Shaping a nanobody against holo-[acyl-carrier-protein] synthase

The target is holo-[acyl-carrier-protein] synthase from Salmonella enteritidis PT4: MAILGLGTDIVEIARIEAVISRSGERLARRVLSDNEWAIWETHQQPVRFLAKRFAVKEAAAKAFGTGIRNGLAFNQFEVFNDELGKPRLRLWGEALTLAEKLGVAHMHVTLADERHYACATVILES

The starting binder is a 122-residue nanobody: AVQLQASGGGFVQPGGSLRLSCAASGFTFSNYYMNWFRQAPGKEREFVSEISIGGIITYYADSVKGRFTISRDNSKNTVYLQMNSLRAEDTATYYCAKVDPNGSPRDDYLYWGQGTQVTVSS

A model of the two together, with the target as the first chain:
Amino acid sequence: MAILGLGTDIVEIARIEAVISRSGERLARRVLSDNEWAIWETHQQPVRFLAKRFAVKEAAAKAFGTGIRNGLAFNQFEVFNDELGKPRLRLWGEALTLAEKLGVAHMHVTLADERHYACATVILES
Amino acid sequence: AVQLQASGGGFVQPGGSLRLSCAASGFTFSNYYMNWFRQAPGKEREFVSEISIGGIITYYADSVKGRFTISRDNSKNTVYLQMNSLRAEDTATYYCAKVDPNGSPRDDYLYWGQGTQVTVSS
Repeated sequence: MAILGLGTDIVEIARIEAVISRSGERLARRVLSDNEWAIWETHQQPVRFLAKRFAVKEAAAKAFGTGIRNGLAFNQFEVFNDELGKPRLRLWGEALTLAEKLGVAHMHVTLADERHYACATVILES
Repeated sequence: AVQLQASGGGFVQPGGSLRLSCAASGFTFSNYYMNWFRQAPGKEREFVSEISIGGIITYYADSVKGRFTISRDNSKNTVYLQMNSLRAEDTATYYCAKVDPNGSPRDDYLYWGQGTQVTVSS
């Protein structure tokens, strides 16, 4: 087993709030998977929810080393919590195809936030 | 209609092994992540393992990690669970389920069919 990639990202929550104020739901539609969107629509802290998802997906893109291009989209990365509350990734579409082509067998996600920022780290492992 | 039929359970001594199978029909199996869950009498359903569409990315509950291996054969519409080093606490009815990409937060894998009983007795 080997580490195939590592990425981290820090997101200022106020920046996400500003984008939502200007653009409404457009950012959320680009960032969230269908399952995440269903949760986001009724979430009591929608700005923080989106900021956390964005941080994880940016960290994942850095871990892949390719950025979000060539048919990749943020909504192909889905963040969910396992039964212990640990954040995990599912991949769909082209993101899944890329991960399998690269030999990714396990993905590790950690997420931290405080009043003003969300921070995430992603490790891809064979 | 979606049908998921788990099989391969039985009685086994602690430290023993079993291999479970789950035959799927009524949906395009190769488009879905698949899960194993288990439920002991009087307890809540517990996540066991999940496998990606292509069979390469896997997740395990901490309680089974290193002992259980999930796999799938998309040509046979079947997901498997190899269970090694079985313990008394693994005693449960085991079910498979599909992961719905458009699922409701209340969606508890609405269809898991009949499960297969695994009993680990000393």

The site spans target strands carrying R88, R90 and M107, a loop bearing W92, and helices presenting N35, L96 and E100. The binder's CDR1 rests against R90 and W92, CDR2 reaches E100 and M107, and CDR3 meets N35. Numbering runs sequentially along each chain, without an antibody scheme.

All structures and outcomes here are computed predictions, untested by experiment. Each trial makes replacements in the best binder so far, called the parent sequence.

Binder I57 leans on target M107, and binder G103 hydrogen-bonds through its backbone to target N35. Would you expect I57->F/G103->K to help the binder engage? No, it should hinder engagement. The variant has no reliable placement on the target. Either larger side chain might crowd the interface, but their effects cannot be separated.

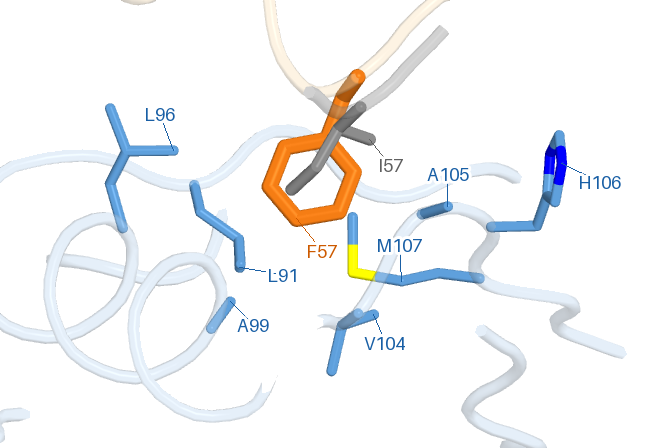
I57->F near target L91, V104 and M107, with the old side chain gray, the new one orange and target residues blue. The close-ups each come from a single predicted structure, whose polar contacts are dashed; a bond that most other predictions lack is treated as absent in the text.

Binder I56 touches target E100, and binder P101 rests on target W92. With I56->W/P101->N, does binding drop? No, predicted binding holds about steady, and the parent sequence stays. The tryptophan adds hydrogen bonds to the backbone of target G103 and V104, while the asparagine still meets W92. Extra contacts need not mean a better design.

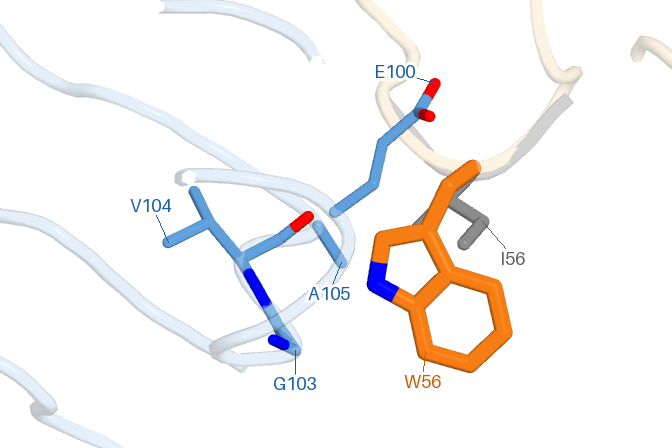
I56->W beside target E100, G103 and V104.

Binder T58 pairs backbone to backbone with target A105. How does T58->Q/P101->S, which also replaces the proline against target W92, affect recognition? Predicted recognition suffers. No dependable bound arrangement emerges, so there are no contacts to explain why.

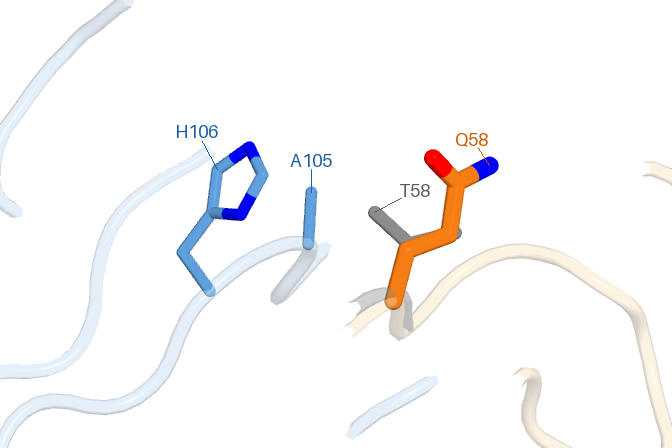
T58->Q beside target A105 and H106.

Does I57->M/P101->S, changing the residues against target M107 and W92, tighten or loosen the complex? Neither; the modelled complex fares about the same, and the pair is not kept. Methionine nestles among target L91, A99, V104, A105 and M107, perhaps because a flexible, nonpolar chain suits this patch. Serine still touches W92, and its tolerance here casts suspicion on T58->Q in the previous trial.

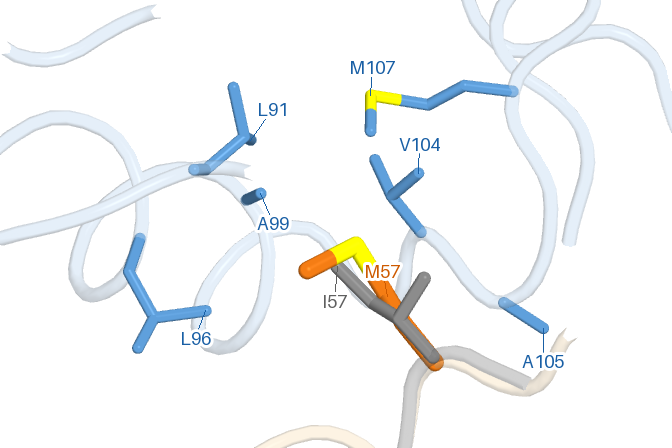
I57->M among target L91, A99, V104 and M107.

Relative to the parent sequence, is I56->S, which shrinks the side chain against target E100, a tighter or looser binder? Looser, by prediction, and its position on the target becomes uncertain. Since tryptophan is tolerated here, serine may simply offer too little surface.

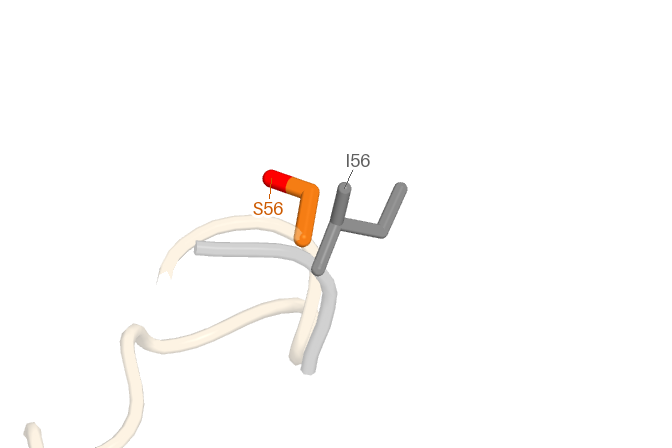
I56->S with the old binder laid onto the new pose and no target residue near enough to draw.

Binder I53 touches target W92 and L96, while the backbone of binder D100 bonds to target N35. Does I53->P/D100->N gain affinity? Yes, predicted affinity improves, and both replacements enter the parent sequence. Proline keeps only the L96 contact, and asparagine retains the N35 bond. Stiffening CDR2 or removing a negative charge could help, though the contacts establish neither explanation.

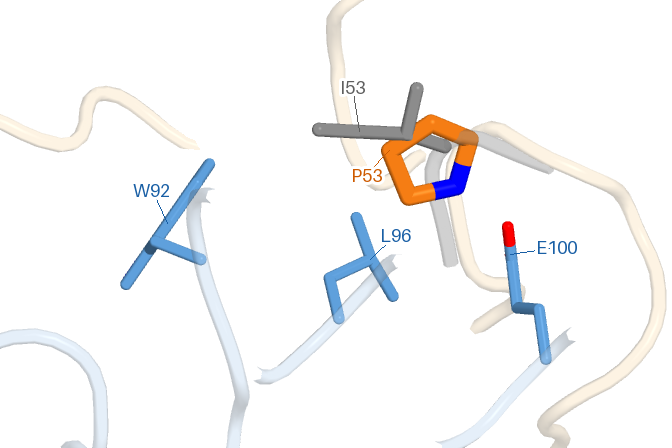
I53->P near target W92, L96 and E100.

Binder E50 forms a salt bridge with target R90, while binder I57 and P105 touch target M107 and A38. Would you expect E50->Q/I57->M/P105->V to help engagement? No, it is predicted to hinder it, leaving no trustworthy pose. Neutral glutamine cannot form the salt bridge, making it a plausible culprit, but the other replacements may contribute.

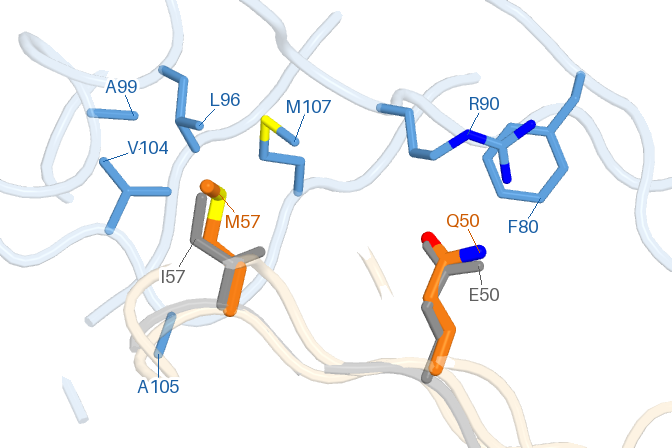
I57->M and E50->Q with target R90, V104 and M107.

The backbone of binder T58 now bonds to target A105 and H106. Judge T58->I: does binding drop? No, computed binding stays roughly level, and threonine remains. Isoleucine preserves those bonds, probably because they belong to the main chain and its branched shape resembles threonine's.

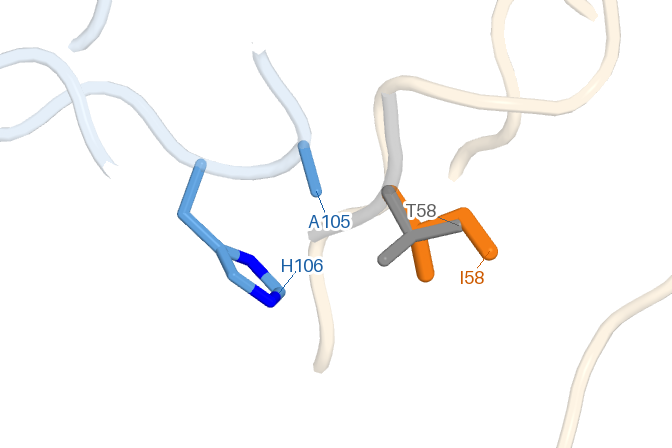
T58->I alongside target A105 and H106.

Binder I56 lies against target E100, and binder V99 against target R90 and W92. What does I56->K/V99->Q do to recognition? It suffers in the prediction. Both new residues keep their neighbours, but binder S52 loses its hydrogen bond to E100. Placing lysine near glutamate is evidently no guarantee, and either position may miss its compact, nonpolar side chain.

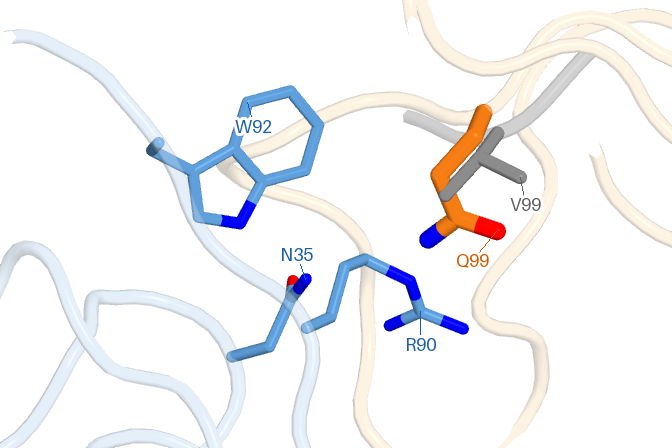
V99->Q near target N35, R90 and W92.

Binder Y33 contacts target R90, L91 and W92 and hydrogen-bonds to the L91 backbone, while binder P105 meets target A38. Does Y33->L/P105->I tighten or loosen the modelled complex? It loosens it greatly, and the binder finds no convincing placement. Leucine lacks both tyrosine's ring and its hydroxyl, a likely cost, although losing proline could also reshape CDR3.

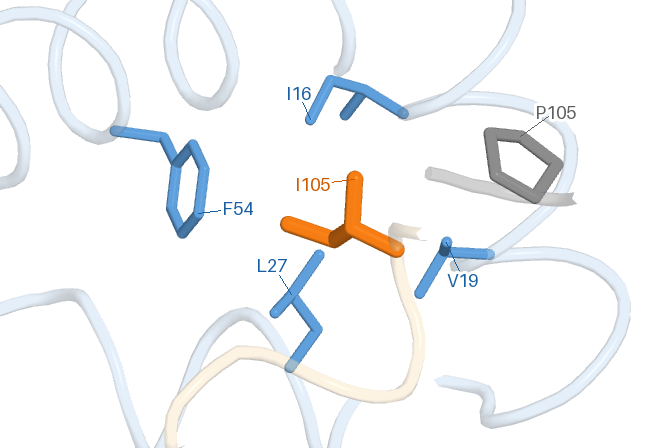
P105->I with the old binder laid onto the new pose, near target I16, V19, L27 and F54.

Binder L110 has no consistent contact with the target. Is L110->Y a tighter or looser binder than the parent sequence? It is predicted to be tighter, and is carried forward. Tyrosine only grazes target R90, while binder I57 and N102 gain contacts with target E100 and D34, respectively. The gain belongs to this lone replacement and may arise partly from settling the surrounding loops.

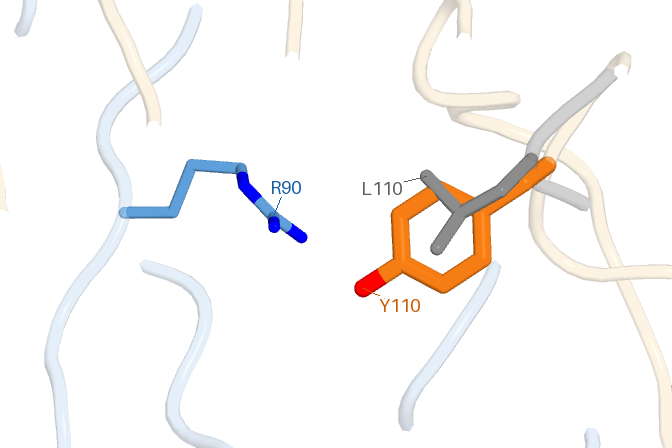
L110->Y beside target R90.

Binder I56, Y59 and Y109 touch target E100, R88 and N35, respectively. Does I56->R/Y59->W/Y109->F gain affinity? No, predicted affinity is essentially unchanged, so the parent sequence stands. Tryptophan adds target M107 and phenylalanine adds target I39, but arginine merely brushes its neighbours, and binder S52 and G54 lose their bonds to E100. Gains and losses may cancel.

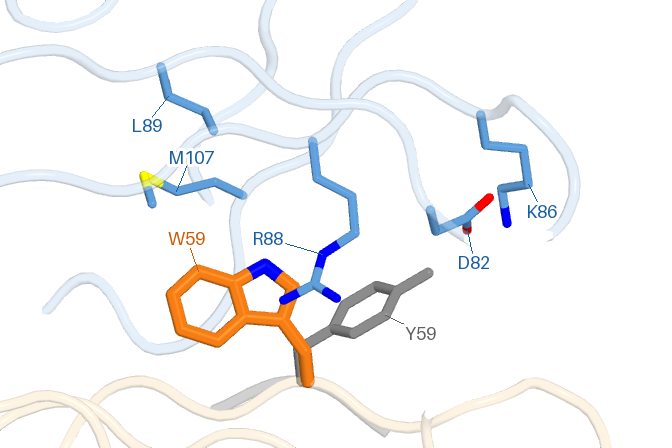
Y59->W near target R88, L89 and M107.

Binder G55 skims target E100, and binder T58 holds target A105 and H106 through its backbone. Would you expect G55->H/T58->S to help engagement? No, it should hinder it severely. These contacts persist, though binder I57 loses touch with target M107. That hardly explains so large a setback; perhaps the CDR2 turn needs glycine's backbone freedom.

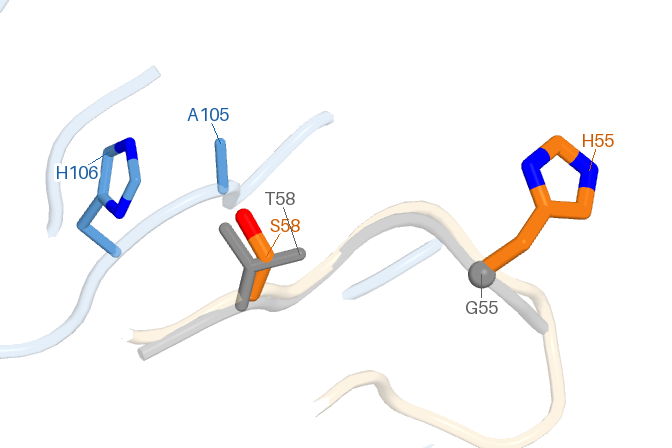
T58->S and G55->H with target A105 and H106.

Binder T58 bonds to target A105 and H106, binder N100 bonds to target N35, and binder P101 meets target W92. With T58->H/N100->Q/P101->R, does binding drop? No, predicted binding climbs, and all three join the parent sequence. Each keeps its predecessor's contacts, while binder Y32, E50 and Y59 newly press against target W92, R90 and H106, respectively. A closer overall fit may be responsible, but no single replacement can take the credit.

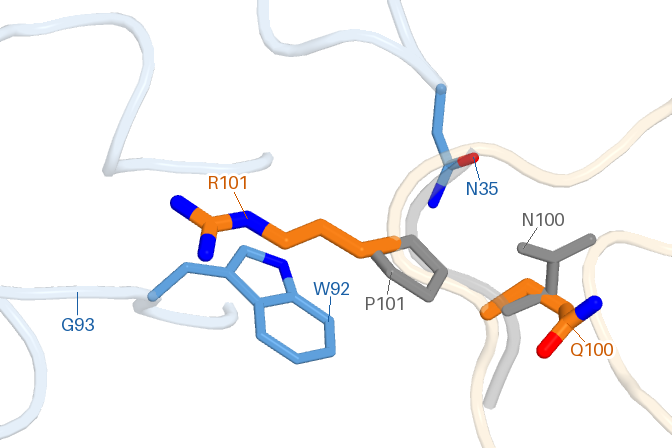
P101->R and N100->Q near target N35, W92 and G93.

Binder S52 hydrogen-bonds to target E100, binder Q100 bonds to target N35, and binder N102 touches target D34. How does S52->G/Q100->N/N102->L affect recognition? Modelled recognition worsens, and the replacements are set aside. Asparagine keeps the N35 bond and leucine shifts to N35, but glycine makes no lasting contact. Losing serine's hydroxyl is a plausible cause, though the recent contacts from binder Y32 and E50 also vanish.

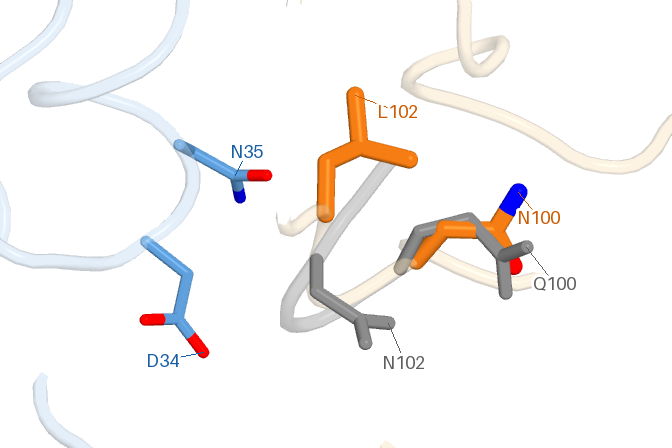
N102->L and Q100->N beside target D34 and N35.

The best design overall carries I53->P/T58->H/D100->Q/P101->R/L110->Y and ranks far above the start, with a confidently predicted interface: AVQLQASGGGFVQPGGSLRLSCAASGFTFSNYYMNWFRQAPGKEREFVSEISPGGIIHYYADSVKGRFTISRDNSKNTVYLQMNSLRAEDTATYYCAKVQRNGSPRDDYYYWGQGTQVTVSS

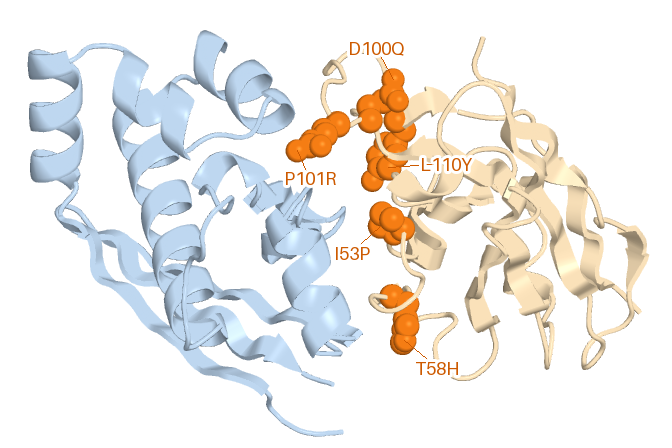
The final complex, with the target pale blue, the binder pale orange and side chains that differ from the start as orange spheres.

The predictions favor a binder that surrounds target R90 and W92. In the best design, binder Y33 supplies an aromatic ring and a bond to the target L91 backbone, with binder Y32, V99 and R101 also against W92. Acidic binder E50 pairs with target R88 and R90, and binder Y110, the only individually isolated improvement, hydrogen-bonds to R90.

In CDR2, they favor S52 and G54 bonding to target E100, proline at 53 against target L96, bulk at 56, and isoleucine or methionine at 57 against target M107. Binder positions 58, 100 and 103 bond through their backbones, so preserving loop shape probably matters there. The predictions argue against serine at 56 and, less certainly because the replacements came in groups, against losing binder Y33, neutralizing E50, stripping the S52 hydroxyl or enlarging G55.